An antibody Fv against a bacterial 4Fe-4S dicluster domain-containing protein

The starting design pairs a heavy chain (HC) with a light chain (LC): VH: DVQLQESGPSLVKPSQTLSLTCSVTGDSGQFNYLSWIRKFPGNRLEYMGFVYDEEHKRYNPSLKSRISITRDTSKNQYYLDLNSVTTEDTATYYCANFNTDYWGQGTLVTVSA VL: DIVLTQSPATLSVTPGNSVSLSCRASQSIKYLLHWYQQKSHESPRLLIKYAKKSVSGIPSRFSGSGSGTDFTLSINSVETEDFGMYFCQQADYQRYTFGGGTKLEIK

It sits against helices and loops of a bacterial 4Fe-4S dicluster domain-containing protein: MAFHLVVIRENCSGCRACQLACSQAHGAGFDPSRSRLFVRKDDVAGCDCPVVCRSCVDAACVGACPTAALTQTQQGWLSLDEASCIKCGACVQACPHDALRLDPSSRTPLACDGCDGSPACVAACVTGALEVRL

Modelled complex:
């Protein structure tokens, strides 16, 4: 019963509506730099691809956090206790999928929280490049 | 760039407290927290602990009753205190930043009567 | 507790040849492993972080692979400056355990 996002990269148009929806859903307004997912250009393949947290079964980012500020919920998405975060960036470095970034202002990880099961990025993706699997 | 340098006594008697200082110079805006590591004779390394602030520090459980790591942000210095030392605490002591890409040169401390 | 076992304990190699050093964890540590080099009378130097990620300023002949319990540090075309001790370290917040080391020496 683990939540995760699935990327269907051939459907991505590169519009980046998902980034804006994610930042808006988390109170950052329409600011792609504070989105908890991002679209990466793949110049070799000639396409764009959303990069998302994969809700790993054995999350390396959680194991790397020196204060246990970053944890994984039973649903599979991440939860951050900002008060415990020392802004070290170990979680970003530990992610094997390079799916985490730091907020440019707070320097805390932009960790996908699944939008409590109703991901705004999926709802905003009109081409079907993003799906939820349970 | 960040530079770290350990200082303190090279000889300590058994039962005394070993006290070392790590001085940090360079780009202080990017230095988040500091670890202490020691290397025993025979090339065995032991992680001793880290400090960020009074609420965010962690000690190796094998040393927990004897170790204290503190910082003075105004002097950009970090301190290691190891109580009740024995000859088994003879080692080279290093300080290093969290990402371990900056290490001090190390200081040999011998515990001997 | 997690134990890191490095093998071989000593590895003799002729410069120009390639080598692989092993670090095995007693239970899975995911990708949470660092590799260090320490030459005589020098401080340890971080070579590889989180099993396979490069470190700025480290020659590209050093590379890491593996996950879970089995990890490898590879040195392509060993140079004379590479001789010394190599250590792996668990990077899990619960433990920061070091392996026992592999000595790389000239054949």
């Amino acid at each position: 019963m683990a939540f995760h996002l699935v990327v269907i990269r051939e459907n991505c148009s590169g519009c980046r509506a998902c980034q804006l929806a994610c930042s808006q859903a988390h109170g950052a307004g329409f600011d792609p730099s504070r989105s908890r997912l991002f679209v990466r250009k793949d110049d070799v393949a000639g396409c764009d691809c959303p990069v998302v947290c994969r809700s790993c079964v054995d999350a390396a980012c959680v194991g790397a956090c020196p204060t246990a500020a970053l944890t994984q919920t039973q649903q599979g998405w991440l939860s951050l206790d900002e008060a415990s975060c020392i802004k070290c960036g170990a979680c970003v470095q530990a992610c094997p999928h390079d799916a985490l970034r730091l907020d440019p202002s707070s320097r805390t990880p932009l960790a996908c929280d699944g939008c409590d099961g109703s991901p705004a990025c999926v709802a905003a993706c009109v081409t079907g490049a993003l799906e939820v699997r349970l | 760039d960040v530079q770290l340098q350990e200082s303190g006594p090279s000889l300590v008697k058994p039962s005394q407290t070993l006290s070392l200082t790590c001085s940090v110079t360079g780009d202080s805006g990017q230095f988040n927290y500091l670890s202490w590591i020691r290397k025993f004779p025979g090339n065995r390394l032991e992680y001793m602990g880290f400090v960020y602030d009074e609420e965010h520090k962690r000690y190796n459980p094998s040393l927990k009753s004897r170790i204290s790591i503190t910082r003075d942000t105004s002097k950009n210095q970090y301190y290691l205190d190891l109580n009740s030392v024995t000859t088994e605490d003879t080692a080279t002591y290093y300080c290093a930043n969290f990402n371990t890409d900056y290490w001090g040169q190390g200081t040999l401390v011998t515990v001997s009567a | 507790d997690i134990v890191l076992t490095q093998s071989p304990a000593t590895l003799s190699v002729t410069p120009g040849n390639s080598v692989s050093l092993s670090c095995r964890a007693s239970q899975s540590i995911k990708y949470l492993l660092h590799w260090y080099q320490q030459k005589s009378h020098e401080s340890p130097r971080l070579l590889i972080k989180y099993a396979k990620k490069s470190v700025s300023g480290i020659p590209s002949r050093f590379s890491g692979s593996g996950s879970g319990t089995d990890f490898t540090l590879s040195i392509n075309s060993v140079e004379t400056e590479d001789f010394g001790m190599y250590f792996c370290q668990q990077a899990d917040y619960q433990r920061y355990t070091f392996g026992g080391g592999t000595k790389l020496e000239i054949k």

Binder residues are marked HC or LC and numbered sequentially along each chain; unmarked residues are the target's. HC aromatics cover Pro66, Ile86 and Cys88, while the LC lies across Ala60, Gly63, Ala64 and Gln93 and forms salt bridges with Asp58 and Asp98. Nothing here was made or tested; structures and outcomes alike are predictions. Each variant is compared with its parent, the best design so far.

Q: After HC F98L and LC Y96P, does the Fv bind more or less avidly?

A: Far less avidly, the prediction says. In the parent, HC Phe98 rests against Pro66, Cys88 and Ala90, and LC Tyr96 grazes Pro66. The variant cannot be placed reliably, so its contacts are unknown.

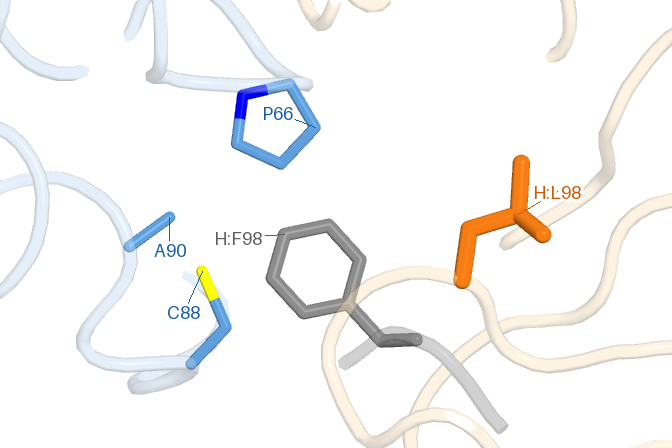
HC F98L, old side chain gray and new orange, with target Pro66, Cys88 and Ala90 in blue. These views use one predicted model apiece and draw its polar contacts as dashes; a bond that most other predictions lack is treated as absent in the text.

Q: With HC F50Y and LC S28D, is predicted binding worse or better?

A: Much worse, with no dependable binding position. HC Phe50 lies against Pro66 and LC Ser28 near Asp58, so the added hydroxyl may crowd the proline, or the two aspartates may repel.

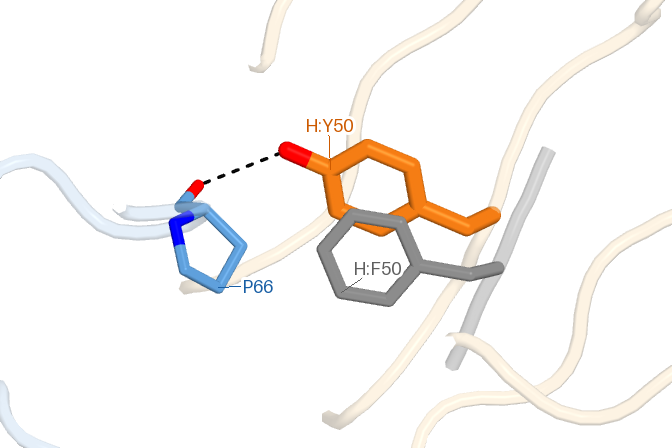
HC F50Y beside Pro66.

Q: What is the expected outcome of LC Y50G with LC Y96W?

A: Probably greatly diminished binding. Glycine removes the ring covering Ala64, Gln93 and Ala94, while tryptophan adds bulk near Pro66. No trustworthy complex emerges to show which matters.

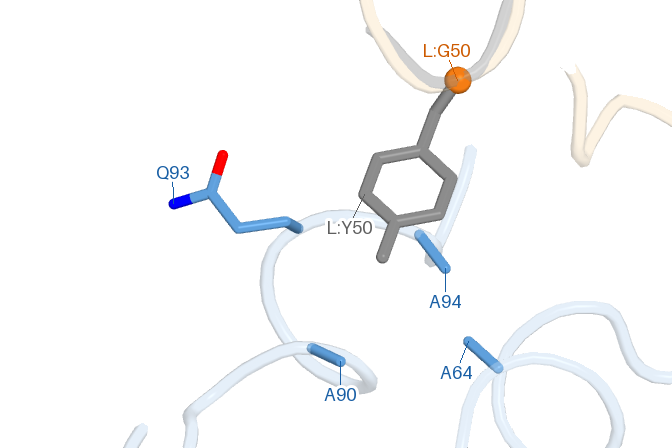
LC Y50G overlaid on the parent's pose, with Ala64, Gln93 and Ala94.

Q: Would the LC K49F, K53S and A91S variant be preferred over the parent?

A: No, the parent is predicted to bind far better. Both lysines hydrogen-bond to Gln93, and LC Lys53 also engages the Cys95 backbone and Asp98's charge. Removing this polar network plausibly explains why the variant finds no clear fit.

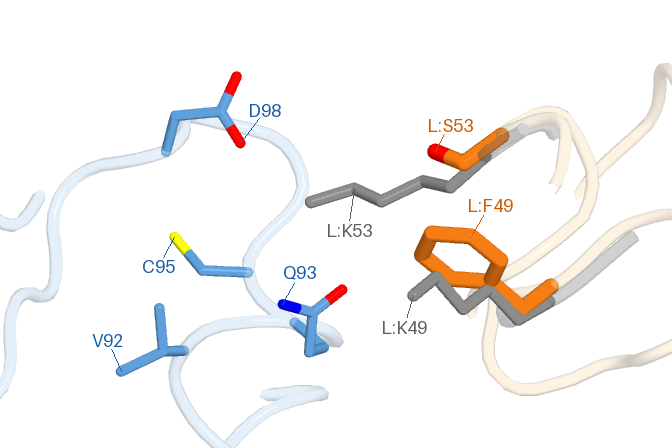
LC K53S and K49F overlaid on the parent's pose, with Gln93, Cys95 and Asp98.

Q: With HC Y52W, HC R58F and LC Y50S, is binding diminished?

A: No, it is modelled as about equal, and the parent stays. HC Trp52 keeps the Ile86 contact, while HC Phe58 has no steady partner. LC Ser50 trades ring packing for a hydrogen bond to the Gln93 backbone, suggesting that this ring is replaceable.

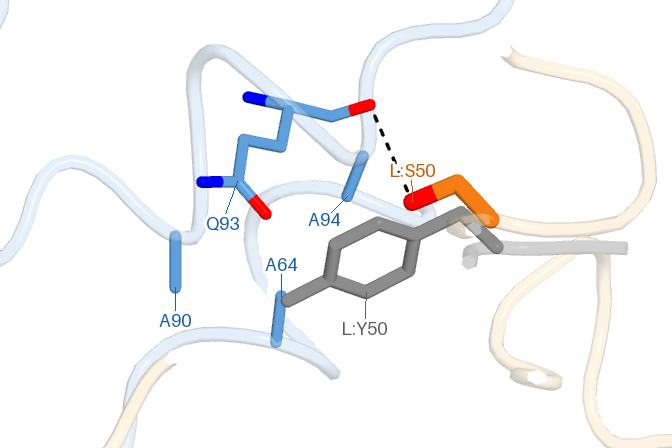
LC Y50S beside Ala64, Gln93 and Ala94.

Q: After HC Y33W, HC H56L and LC D92T, is binding more or less avid?

A: Less avid, as modelled. HC Trp33 exchanges Cys88 for Pro66, and HC Leu56 keeps Thr67 but releases Ile86. HC Phe50 loses Pro66, perhaps displaced by the tryptophan. LC Thr92 remains marginal.

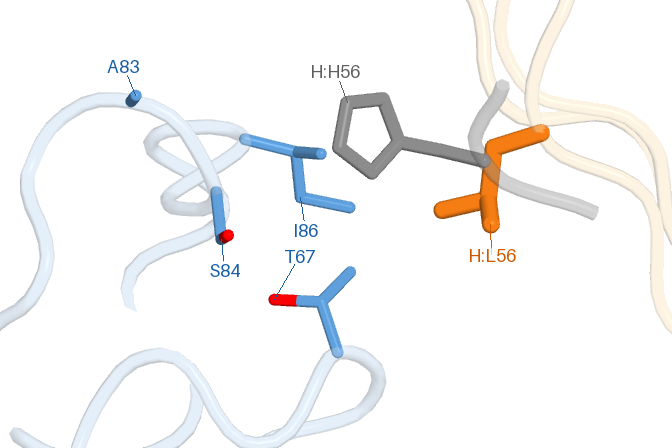
HC H56L beside Thr67, Ala83, Ser84 and Ile86.

Q: With HC H56K and LC L32N, is predicted binding worse or better?

A: Better, and this becomes the parent. HC Lys56 leaves Thr67 and Ile86 to meet Ser84 and hydrogen-bond to the Ala83 backbone. LC Asn32 keeps leucine's Ala64 contact and bonds to the Ala60 backbone, while LC Gln94 gains a bond to the Cys65 backbone. Exposed backbone here seems to reward polar partners.

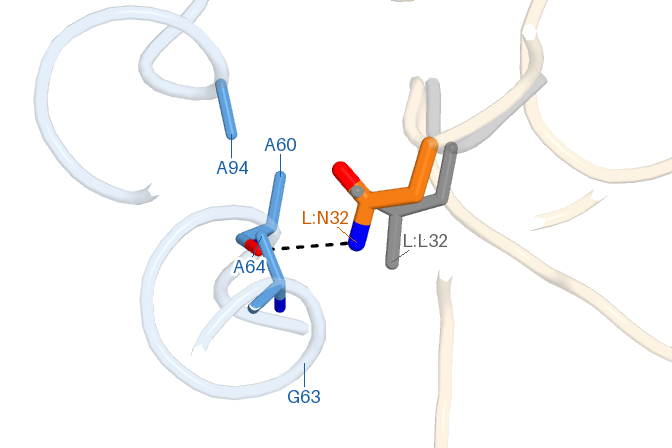
LC L32N beside Ala60, Gly63 and Ala64.

Q: What is the expected outcome of HC N99Q, LC N32S and LC D92E?

A: Probably much weaker binding. HC Gln99 gains a hydrogen bond to the Cys88 backbone, and LC Glu92 stays against Gly63. But LC Ser32, apparently too short, loses the Ala60 bond, and LC Gln94 loses its bond to Cys65.

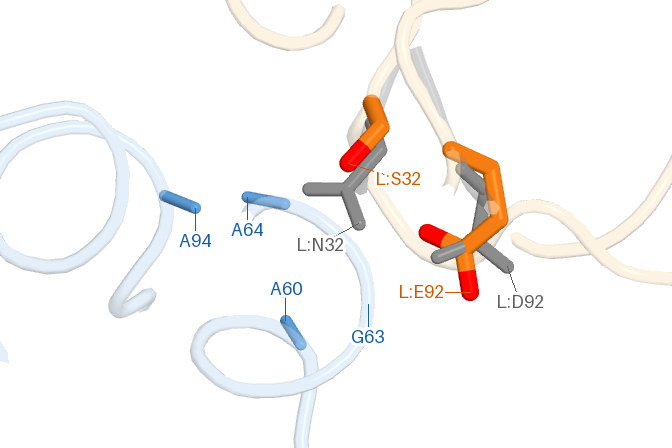
LC N32S and D92E beside Ala60, Gly63 and Ala64.

Q: Would HC N32K with LC Y50R be preferred over the parent?

A: No, the parent's computed binding is far better. HC Asn32 only skims Ile86, whereas LC Tyr50 covers Ala90, Gln93 and Ala94. Arginine may suit that uncharged patch poorly, though the variant's placement is uncertain.

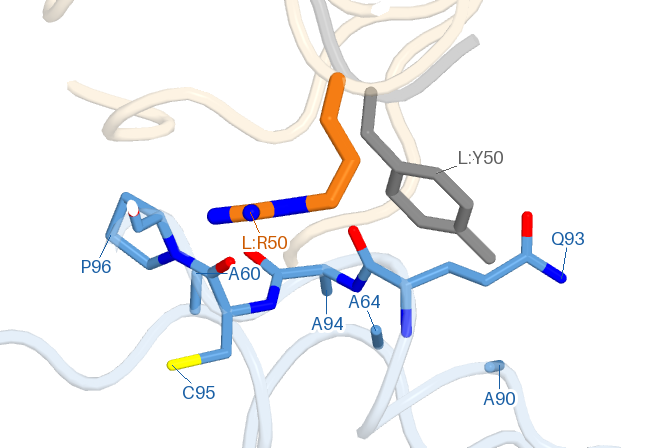
LC Y50R overlaid on the parent's pose, with Ala90, Gln93 and Ala94.

Q: With LC K30S and D92N, is binding diminished?

A: No, it is predicted to be enhanced, and both swaps carry forward. LC Ser30 gives up lysine's salt bridge with Asp58 but hydrogen-bonds to the backbones of Asp58 and Ala60. LC Asn92 eases off Gly63. The backbone bonds, the removal of an acid, or both may outweigh the lost charge pair.

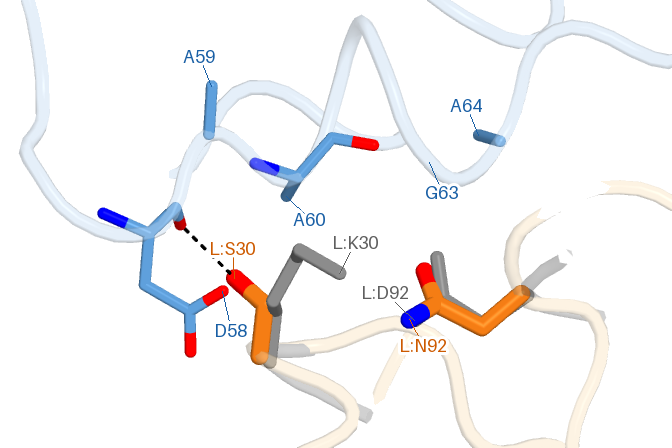
LC K30S and D92N beside Asp58, Ala60 and Gly63.

Q: After HC Y33L, LC A91S and LC N92H, does the Fv bind more or less avidly?

A: More avidly, the prediction says, making this the parent. LC His92 turns a glancing contact into packing against Gly63 and a hydrogen bond to Asp58. HC Leu33 keeps Ile86 but drops Cys88, and LC Ser91 stays peripheral. The new bond may help, but no swap is tested alone.

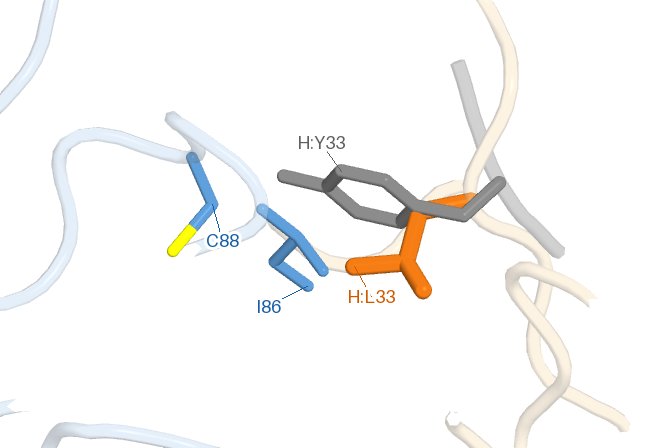
HC Y33L beside Ile86 and Cys88.

Q: With HC F98D and LC N32S, is predicted binding worse or better?

A: Far worse, without a credible complex. Aspartate puts a charge where a ring meets Pro66 and Cys88, and serine replaces the amide bonded to Ala60. Either could be costly.

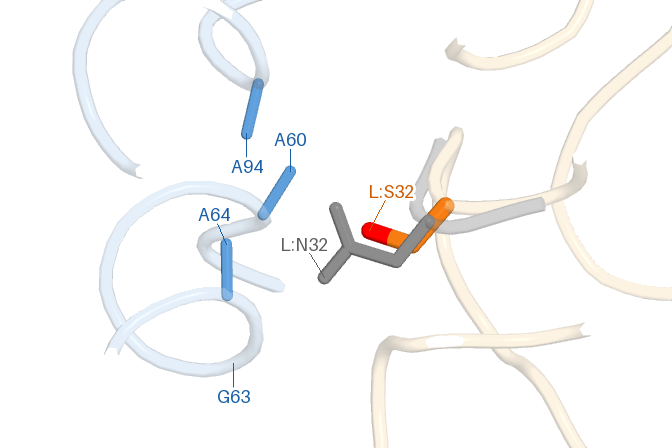
LC N32S beside Ala60, Gly63 and Ala64.

Q: What is the expected outcome of LC Y31G, K49H and S91I?

A: Probably diminished binding. LC Gly31 gives up tyrosine's packing against Ala60 and Pro96, LC His49 loses the Gln93 hydrogen bond, and LC Ile91 gains nothing. The bonds from LC Ser30 to Ala60 and LC His92 to Asp58 also vanish, suggesting wider loosening.

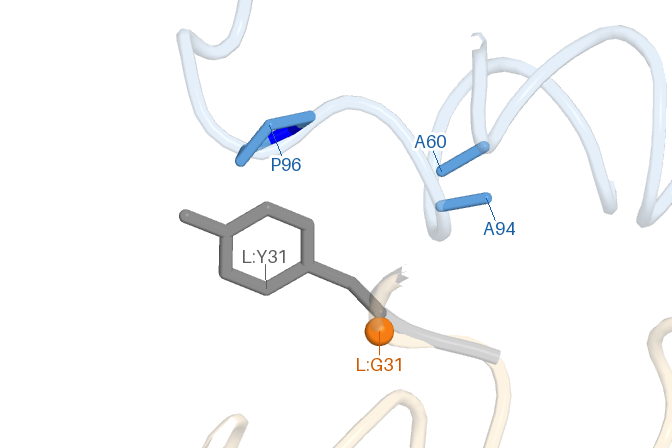
LC Y31G beside Ala60, Ala94 and Pro96.

Q: Would HC K56L with LC N32Q be preferred over the parent?

A: No, the parent is expected to bind far better. Leucine cannot make lysine's bond to Ala83, and glutamine may be too long for asparagine's place by Ala60. These are inferences, since the variant has no reliable fit.

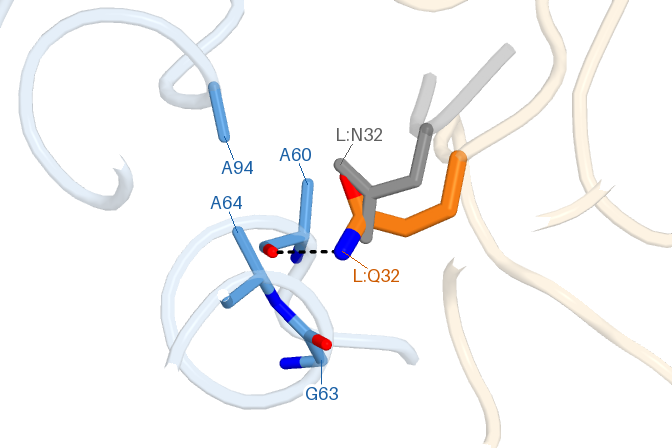
LC N32Q beside Ala60, Gly63 and Ala64.

Q: With LC Y50M, K53R and Y96R, is binding diminished?

A: Yes, predicted binding falls sharply. LC Met50 and LC Arg53 preserve most earlier contacts, while LC Arg96 loses a faint one with Pro66. Hydrogen bonds from LC Lys49 to Gln93 and LC His92 to Asp58 disappear, which may explain only part of the fall.

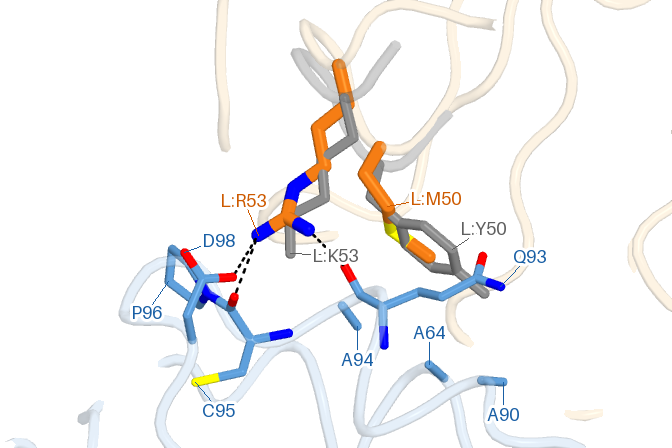
LC K53R and Y50M beside Gln93, Ala94, Cys95 and Asp98.

Q: After LC Y50K and H92R, is binding more or less avid?

A: Much less avid, as computed, and the orientation is unresolved. Long, positive side chains replace the ring against Gln93 and Ala94 and the histidine bonded to Asp58. Either may fit poorly.

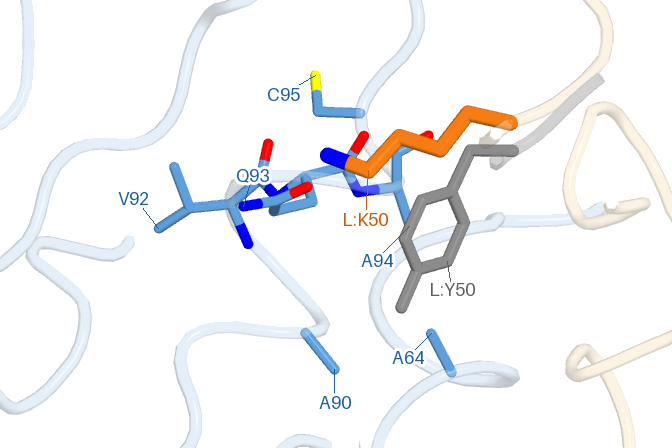
LC Y50K overlaid on the parent's pose, with Ala64, Gln93 and Ala94.

The best design, predicted to bind far better than the start, carries HC Y33L and H56K with LC K30S, L32N, A91S and D92H: VH: DVQLQESGPSLVKPSQTLSLTCSVTGDSGQFNLLSWIRKFPGNRLEYMGFVYDEEKKRYNPSLKSRISITRDTSKNQYYLDLNSVTTEDTATYYCANFNTDYWGQGTLVTVSA VL: DIVLTQSPATLSVTPGNSVSLSCRASQSISYNLHWYQQKSHESPRLLIKYAKKSVSGIPSRFSGSGSGTDFTLSINSVETEDFGMYFCQQSHYQRYTFGGGTKLEIK

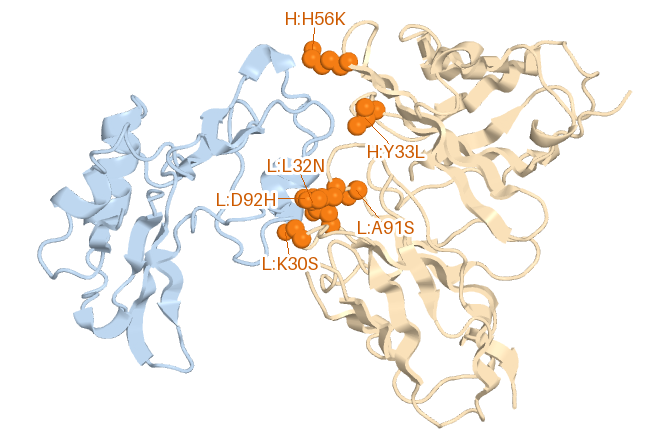
The final complex, target pale blue and binder pale orange, with changed side chains as orange spheres.

The predictions favor polar side chains that reach this target's backbone: LC Ser30 and LC Asn32 at Ala60, LC Gln94 at Cys65, and HC Lys56 at Ala83. They also favor hydrogen-bond partners for Asp58 (LC Ser28 and LC His92) and lysines at LC 49 and 53 around Gln93 and Asp98. Hydrophobic side chains at HC 33, 50, 52 and 98 cover Pro66, Ile86 and Cys88, while tyrosines at LC 31, 50 and 93 supply further packing.

They disfavor variants that shorten or lengthen LC Asn32, remove the ring at HC 98 or LC 31, put leucine at HC 56 or positive charge at LC 50, or replace LC Lys49 or LC Tyr96. Because every swap comes with others, each preference remains an inference.